An antibody Fv against GrdX protein

The starting design was an antibody Fv modelled against the GrdX protein of Peptoniphilaceae, with its light chain along a helix and its heavy chain over the neighbouring strands and loops. All structures and outcomes here come from computation, with no affinity ever measured. Residues are numbered sequentially along each chain.

Target: MEKDIVIVTNNSYVINEYDNTINIDGEYLDVLYKVRDLTHLGYSLVTHPLAASIRMFYSPVRSVVMRKGFSERSIEIIENSIEKYINTMGVRKPDYRNGEDYCTLDAVLLKEGIEN

Starting design: VH: QVQLVQSGAEVKKPGASVKVSCKASGYKDTDLFNNWVRQATGQGLEWMGWMHPSNDKAGYAQKFQGRVTMTRNTSISTAYMELSSLRSEDTAVYYCARYVLQKKPGGFFENEVWGQGTTVTVSS VL: QSVLTQPPSVSAAPGQKVTISCSGSSSKFQYHRIYWYQQLPGTAPKLLIYSNNQRPSGIPDRFSGSKSGTSATLGITGLQTGDEADYYCGTYNHSEPHKYVFGGGTKLTVL

Backbone model:
């Protein structure tokens, strides 16, 4: 369960709760870019880079679980996720006003994804 | 902590092959032999390819497709790069490099560890 | 085939600040995360900066990285004679399967 997993995140609630985080100073898209780099460094996705809810695309934060182990499918998934995020958001900004609520929701979804 | 130790210098004739080894030490868990890079004298760094340790998949730079093979022996924590049909232009120092996540309180430090380099000389 | 352009050389005096640029010719450069390497004479390269602006353990904070638009920059303050080296930027080329690309390198001379 916890062995060899890492959490790529810009969410301070997740950073403060877990001790196996890669901390991103940046936006949602910066988390996705780091996830992409890690897929080329021998990590694969455990959780999906994008949350299922369209509302969560406006979240200023995202947490993604990865593990050691190369996967060509993970590369494909993250590339498609980046494209989908950029196309969906266009010039739209994250909903910073509700940032604390998004931090809480992201942390809950992360816990469910780890425990699944 | 993690050290990459490469095999010694090689002198080869054109048309021959060379196989460089890269042994990881001071490491308990899954090894990720990440990159092979070469550098001719007085020139820049040139990425050759990488080998993914989990499934023996390799990705090669287009320039080396068909001439390079990357393999491993996990029982001795050793990766290999073999370059065939050598030419004088292949004279270079060959490096292995590996991405490393170093555990710390509250997360990880990220780094990249490089082997000392293996000089390959191709001459008539 | 490098898609990353660096000046071939830069120089500055001890104690000064120097910057080294790394430019991508592709419109996709804005989506790349840039890595920086130091290669001291006769040694293997060493990672200085990862993911545009992050330092590995053991790299002093006088080394910094930034990226905007079509350009990335390595900054070195408090320049020392021991900083005389070749510096490379690098990135994953996500438009091609599993490629990594280095810039051509910049020779830093400390005068």
């Amino acid at each position: 369960m916890e062995k060899d997993i890492v959490i790529v995140t810009n969410n301070s609630y997740v950073i403060n709760e877990y001790d196996n985080t890669i901390n991103i100073d940046g936006e949602y898209l910066d988390v996705l870019y780091k996830v992409r780099d890690l897929t080329h460094l021998g990590y694969s996705l455990v959780t999906h880079p994008l949350a299922a809810s369209i509302r969560m695309f406006y979240s200023p934060v995202r947490s993604v679980v990865m593990r050691k182990g190369f996967s060509e499918r993970s590369i494909e998934i993250i590339e498609n996720s980046i494209e989908k995020y950029i196309n969906t958001m266009g010039v739209r900004k994250p909903d910073y006003r509700n940032g604390e609520d998004y931090c809480t929701l992201d942390a809950v979804l992360l816990k469910e994804g780890i425990e699944n | 902590q993690v050290q990459l130790v490469q095999s010694g210098a090689e002198v080869k004739k054109p048309g021959a092959s060379v196989k460089v080894s890269c042994k990881a030490s001071g490491y308990k868990d899954t090894d990720l032999f990440n990159n092979w890079v070469r550098q001719a004298t007085g020139q820049g760094l040139e990425w050759m390819g990488w080998m993914h340790p989990s499934n023996d998949k390799a990705g090669y730079a287009q320039k080396f497709q068909g001439r390079v093979t990357m393999t491993r022996n996990t029982s001795i924590s050793t990766a290999y790069m073999e370059l065939s049909s050598l030419r004088s232009e292949d004279t270079a120092v060959y490096y292995c490099a590996r991405y490393v996540l170093q555990k710390k309180p509250g997360g990880f430090f990220e780094n990249e560890v490089w082997g000392q380099g293996t000089t390959v000389t191709v001459s008539s | 085939q490098s898609v990353l352009t660096q000046p071939p050389s830069v120089s500055a005096a001890p104690g000064q600040k120097v910057t080294i640029s790394c430019s991508g010719s592709s419109s996709k450069f804005q989506y790349h995360r840039i890595y920086w390497y130091q290669q001291l004479p006769g040694t293997a390269p060493k990672l200085l900066i990862y993911s545009n602006n992050q330092r590995p353990s053991g790299i002093p904070d006088r080394f910094s990285g930034s990226k905007s638009g079509t350009s990335a920059t390595l900054g070195i303050t408090g320049l020392q004679t021991g900083d005389e080296a070749d510096y490379y930027c690098g990135t994953y080329n996500h438009s091609e399967p599993h490629k990594y690309v280095f810039g051509g390198g910049t020779k830093l001379t400390v005068l």

The light chain met the target helix at Tyr33, Lys34, Arg36, Asp37 and His40. In heavy CDR3, Tyr99 and Leu101 covered a hydrophobic patch formed by target Ile22, Leu38, Leu41 and Tyr43, while the loop's tip lay beside target Asp19 to Thr21. Heavy CDR2 reached target Phe70 and Glu72. Each variant was built on the best design so far, the parent sequence, and compared with it.

The first variant combined heavy L101M and E110Y. Leu101 had rested against target Ile22 and Tyr43, and Glu110 had formed a salt bridge with target Lys34. Predicted binding after these mutations was far weaker. The complex could not be modelled reliably, but losing the charge pair, or the shape of the branched leucine, may have been responsible.

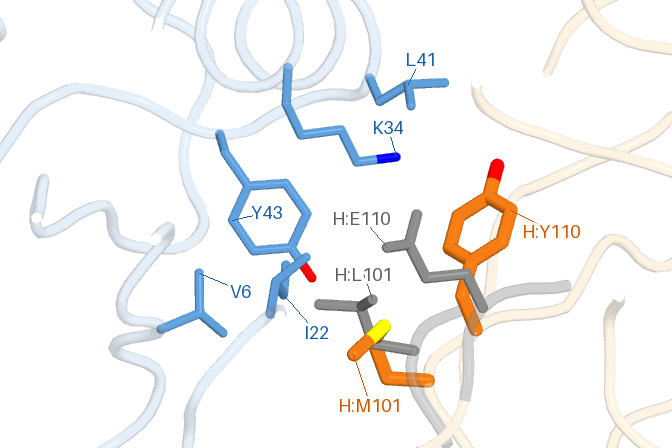
Heavy L101M and E110Y laid onto the parent pose, with old side chains gray, new ones orange, and target residues including Ile22, Lys34 and Tyr43 blue. The close-ups each come from a single predicted structure, whose polar contacts are dashed; some don't hold up in repeat predictions, and the text doesn't count them.

Next came light Y31S and R33Y. Tyr31 had touched target Tyr33 and made a backbone hydrogen bond to target Arg36, while Arg33 lay against target Asp37. With these mutations, the binder was predicted to hold the target far more firmly, and both were kept. Ser31 preserved its predecessor's contacts. The new light Tyr33 lay against target Tyr33 and Lys34 and hydrogen-bonded to the backbone of target Asp30, and light His32 now met target Arg36. A ring with a polar tip plausibly suited this helix face, though the smaller serine may also have helped.

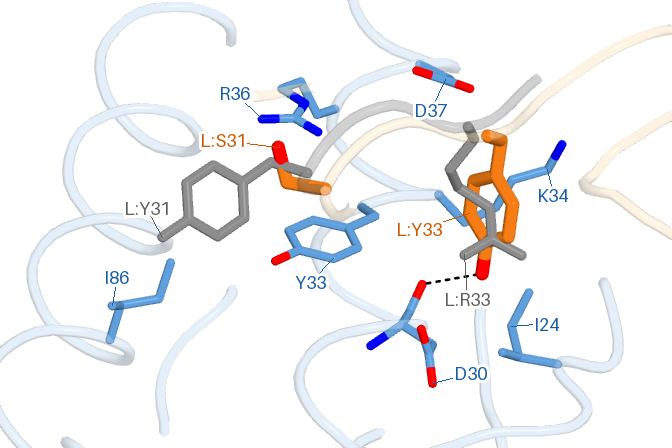
Light R33Y and Y31S beside target Asp30, Tyr33, Lys34, Arg36 and Asp37.

Heavy G107V was paired with light S31G. Gly107 had only grazed target Asp19 and Thr21, and Ser31 had met target Tyr33 and Arg36. The predicted effect on binding was detrimental. Gly31 kept the backbone bond but lost target Tyr33, valine added little, and heavy Gly106 lost a hydrogen bond to target Asn23. Either the missing serine side chain or a more constrained heavy loop could explain this.

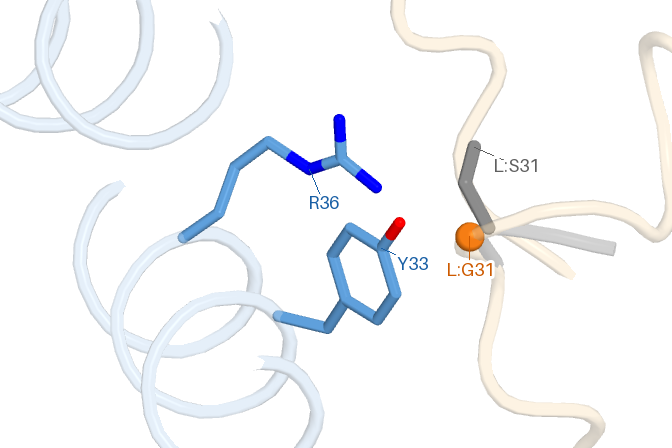
Light S31G beside target Tyr33 and Arg36.

Heavy F108Q came with light S51W. Phe108 had covered target Val6, Asn20 and Ile22 and paired its backbone with that of target Thr21, while Ser51 hydrogen-bonded to target Lys34. If these mutations were applied, binding was expected to drop sharply. No dependable placement emerged. Glutamine may have been too polar for that partly hydrophobic surface, or tryptophan too bulky for the serine's place.

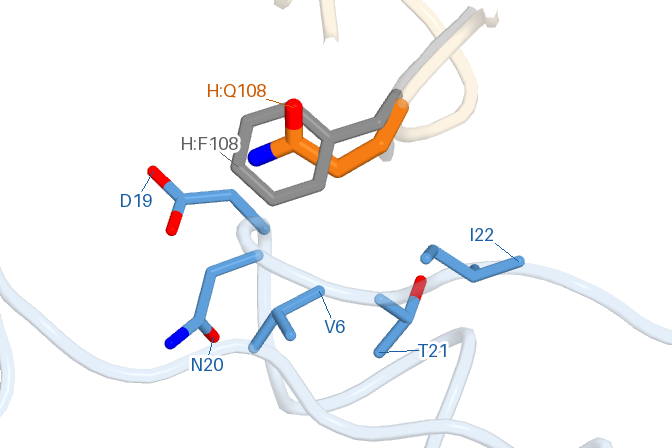
Heavy F108Q near target Val6, Asn20, Thr21 and Ile22.

Another variant joined heavy L101Y to the reversion light Y33R. The leucine had contacted target Ile22 and Tyr43, and the tyrosine target Asp30, Tyr33 and Lys34. Relative to the parent sequence, the pair made the predicted interaction far weaker. The binding geometry was uncertain, so crowding at heavy position 101 and loss of the ring against the helix remained only possible causes.

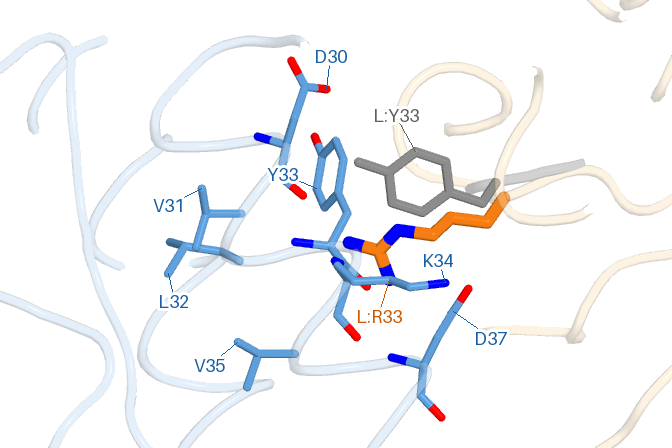
Light Y33R laid onto the parent pose, near target Asp30, Tyr33, Lys34 and Asp37.

Heavy D31Q and L101V changed an aspartate touching target Lys68 and the leucine over target Ile22 and Tyr43. Against the target, this variant was predicted to perform far worse than the parent sequence. Gln31 found no stable partner, and Val101 merely brushed Tyr43. Valine was probably too short to span the patch, although removing a negative charge beside Lys68 could also have mattered.

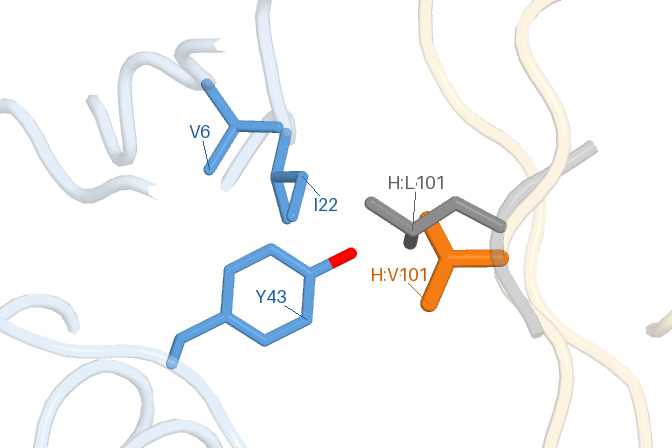
Heavy L101V beside target Val6, Ile22 and Tyr43.

Heavy D29P and light Y33S followed. Asp29 had formed a salt bridge with target Lys68, and the tyrosine had lain along target Asp30, Tyr33 and Lys34. Computed binding after these mutations was weaker. Pro29 made no lasting contact, and Ser33 traded the ring's contacts for a hydrogen bond to target Asp37. That bond apparently could not offset the combined losses.

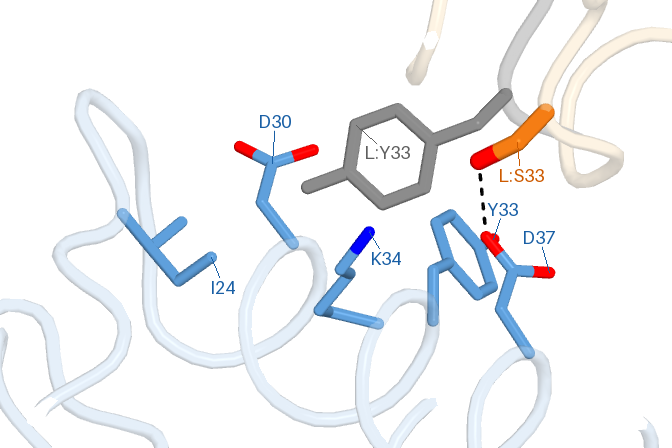
Light Y33S among target Asp30, Tyr33, Lys34 and Asp37.

Heavy F109T was combined with light H94Y. Phe109 had no consistent contact with the target, whereas His94 lay against target Arg36 and His40 and hydrogen-bonded to both. With this pair, the modelled binder held the target more firmly, and both mutations entered the parent sequence. Tyr94 stayed against the same two residues but hydrogen-bonded to target Asp37, perhaps because its longer reach suited the carboxylate. Thr109 also lacked a steady partner, though an indirect effect on the loop remained possible.

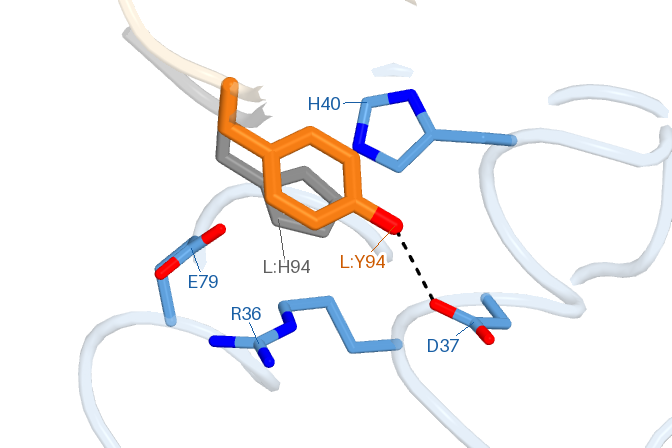
Light H94Y near target Arg36, Asp37, His40 and Glu79.

Heavy E110Y then appeared with light H32E. Glu110 had paired with target Lys34, and His32 had leaned on target Arg36. The computed effect on binding was strongly detrimental, and the contacts could not be assigned with confidence. Both variants carrying E110Y had now fared badly, which suggested that the salt bridge mattered without isolating it.

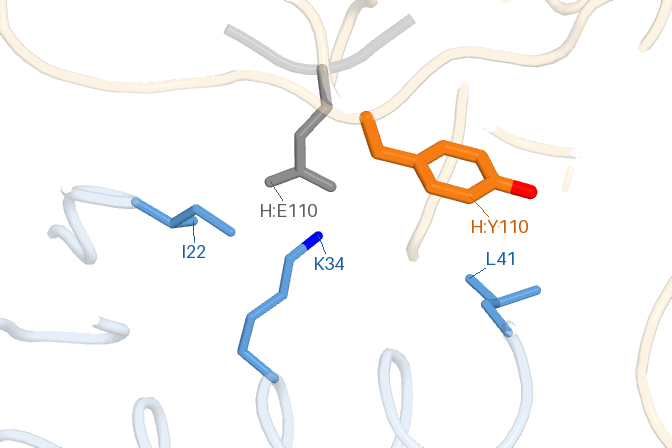
Heavy E110Y near target Ile22, Lys34 and Leu41.

Heavy D29N and light Y35F altered the residues that made a salt bridge to target Lys68 and a hydrogen bond to target Asp37, respectively. With both applied, binding was expected to fall steeply. No trustworthy model of the complex resulted. Since both mutations roughly preserved shape, the missing charge, the missing hydroxyl or both were the likely cause.

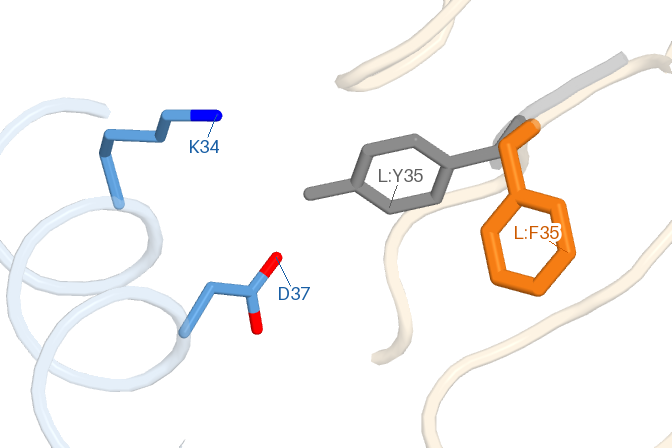
Light Y35F laid onto the parent pose, beside target Lys34 and Asp37.

Heavy N55F came with light Y94L. Asn55 had skimmed target Phe70, and Tyr94 had engaged target Arg36, Asp37 and His40. Relative to the parent sequence, the predicted interaction was neither clearly stronger nor weaker, and neither mutation was kept. Phe55 settled against target Gly69 and Phe70, Leu94 disengaged, and light Asn93 gained a hydrogen bond to target Glu79. Gains and losses may have cancelled.

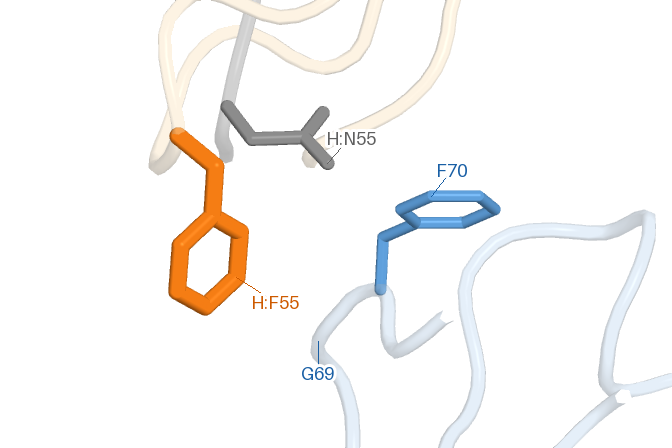
Heavy N55F beside target Gly69 and Phe70.

Heavy F33V and S54I replaced a ring touching target His40 and Leu41 and a serine hydrogen-bonded to the backbone of target Phe70. With these mutations, the binder was predicted to hold the target about as firmly, and the parent sequence stood. Val33 still reached Leu41, and Ile54 rested on target Gly69, suggesting some tolerance at both positions.

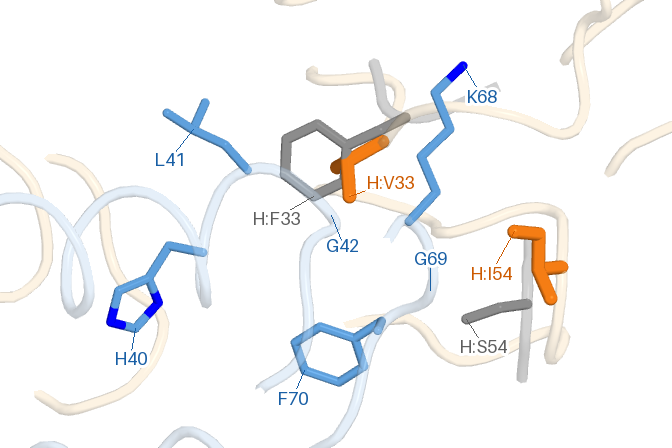
Heavy F33V and S54I near target His40, Leu41, Gly69 and Phe70.

Heavy F108L was paired with light Y92F. Phe108 had covered target Val6 and Asn20 through Ile22, and Tyr92 had touched target Asp37 and Leu41. The predicted effect on binding was favorable, and both were carried forward. Leu108 retained those contacts and the backbone bond to target Thr21, while Phe92 added target His40. Heavy Lys103 lost its salt bridge to target Asp19. A better nonpolar fit at either mutated site might explain the gain, but the contacts did not settle it.

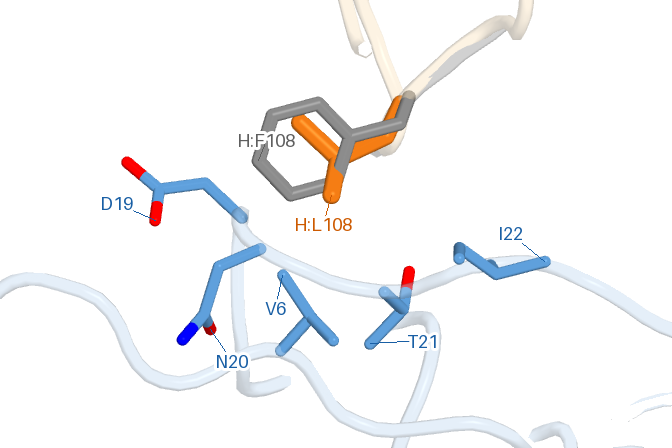
Heavy F108L beside target Val6, Asn20, Thr21 and Ile22.

Heavy H52I and Y99V changed a histidine against target Phe70 and a tyrosine spanning target Leu38, Leu41 and Tyr43. Against the target, this variant performed worse in the predictions than the parent sequence. Ile52 kept Phe70, but Val99 scarcely reached Leu41, and heavy Leu101 lost target Ile22. Poorer coverage of the hydrophobic patch seemed the likelier cause.

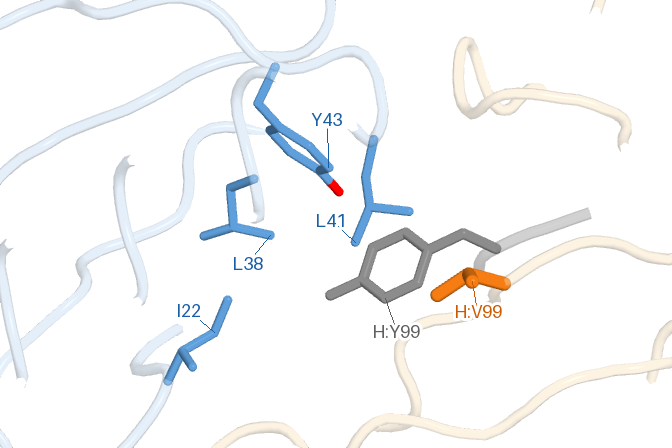
Heavy Y99V near target Ile22, Leu38, Leu41 and Tyr43.

Heavy Y99V was also combined with heavy E110L, replacing the tyrosine on that patch and the glutamate paired with target Lys34. Predicted binding after these mutations was far weaker. Val99 contacted only target Leu41, which Leu110 just grazed, and the salt bridge was gone. The larger drop than with H52I and Y99V again pointed to a need for the glutamate.

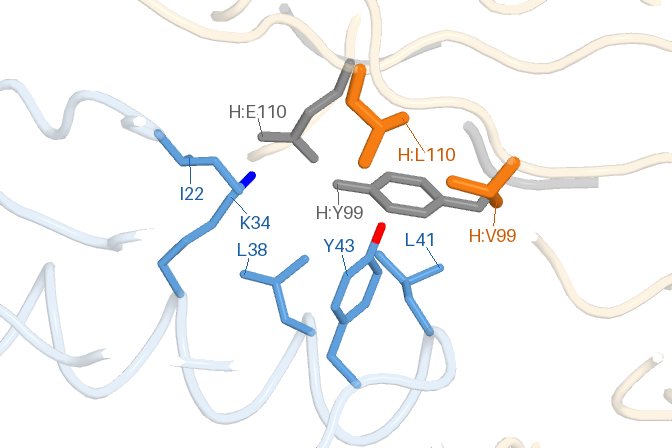
Heavy Y99V and E110L among target Lys34, Leu38, Leu41 and Tyr43.

The best design overall carried heavy F108L and F109T with light Y31S, R33Y, Y92F and H94Y. Its interface was modelled with confidence, and it was predicted to bind far better than the starting design.

Final design: VH: QVQLVQSGAEVKKPGASVKVSCKASGYKDTDLFNNWVRQATGQGLEWMGWMHPSNDKAGYAQKFQGRVTMTRNTSISTAYMELSSLRSEDTAVYYCARYVLQKKPGGLTENEVWGQGTTVTVSS VL: QSVLTQPPSVSAAPGQKVTISCSGSSSKFQSHYIYWYQQLPGTAPKLLIYSNNQRPSGIPDRFSGSKSGTSATLGITGLQTGDEADYYCGTFNYSEPHKYVFGGGTKLTVL

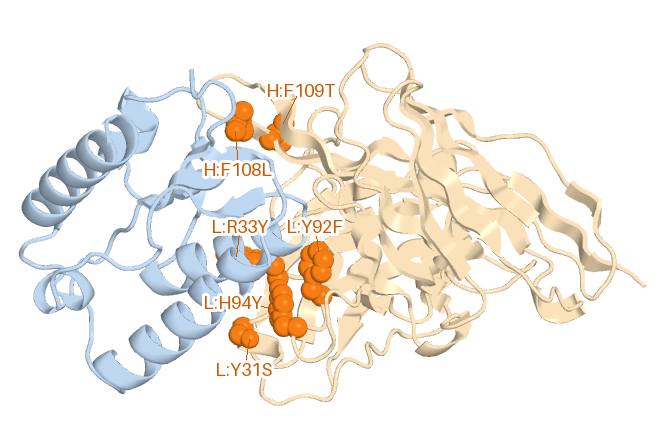
The whole final complex, with the target pale blue, the binder pale orange and side chains that differ from the start as orange spheres.

Because mutations always came in pairs, preferences at single positions remained inferences. Along the target helix, the predictions favored tyrosines at light 33, 35 and 94, offering hydrogen bonds to target Asp30 and Asp37, together with serine at light 31 and phenylalanine at light 92. Over the hydrophobic patch and adjoining strand, they favored a large ring at heavy 99 and leucines at heavy 101 and 108. They also favored acidic side chains facing the target's lysines, with heavy Glu110 at Lys34 and heavy Asp29 and Asp31 at Lys68. Heavy 33, 54 and 55 appeared more forgiving. The changes to avoid, on these predictions, were neutralizing those acids, shortening heavy Tyr99, replacing heavy Leu101, making heavy 108 polar or light 51 bulky, and giving up the tyrosines at light 33 and 35.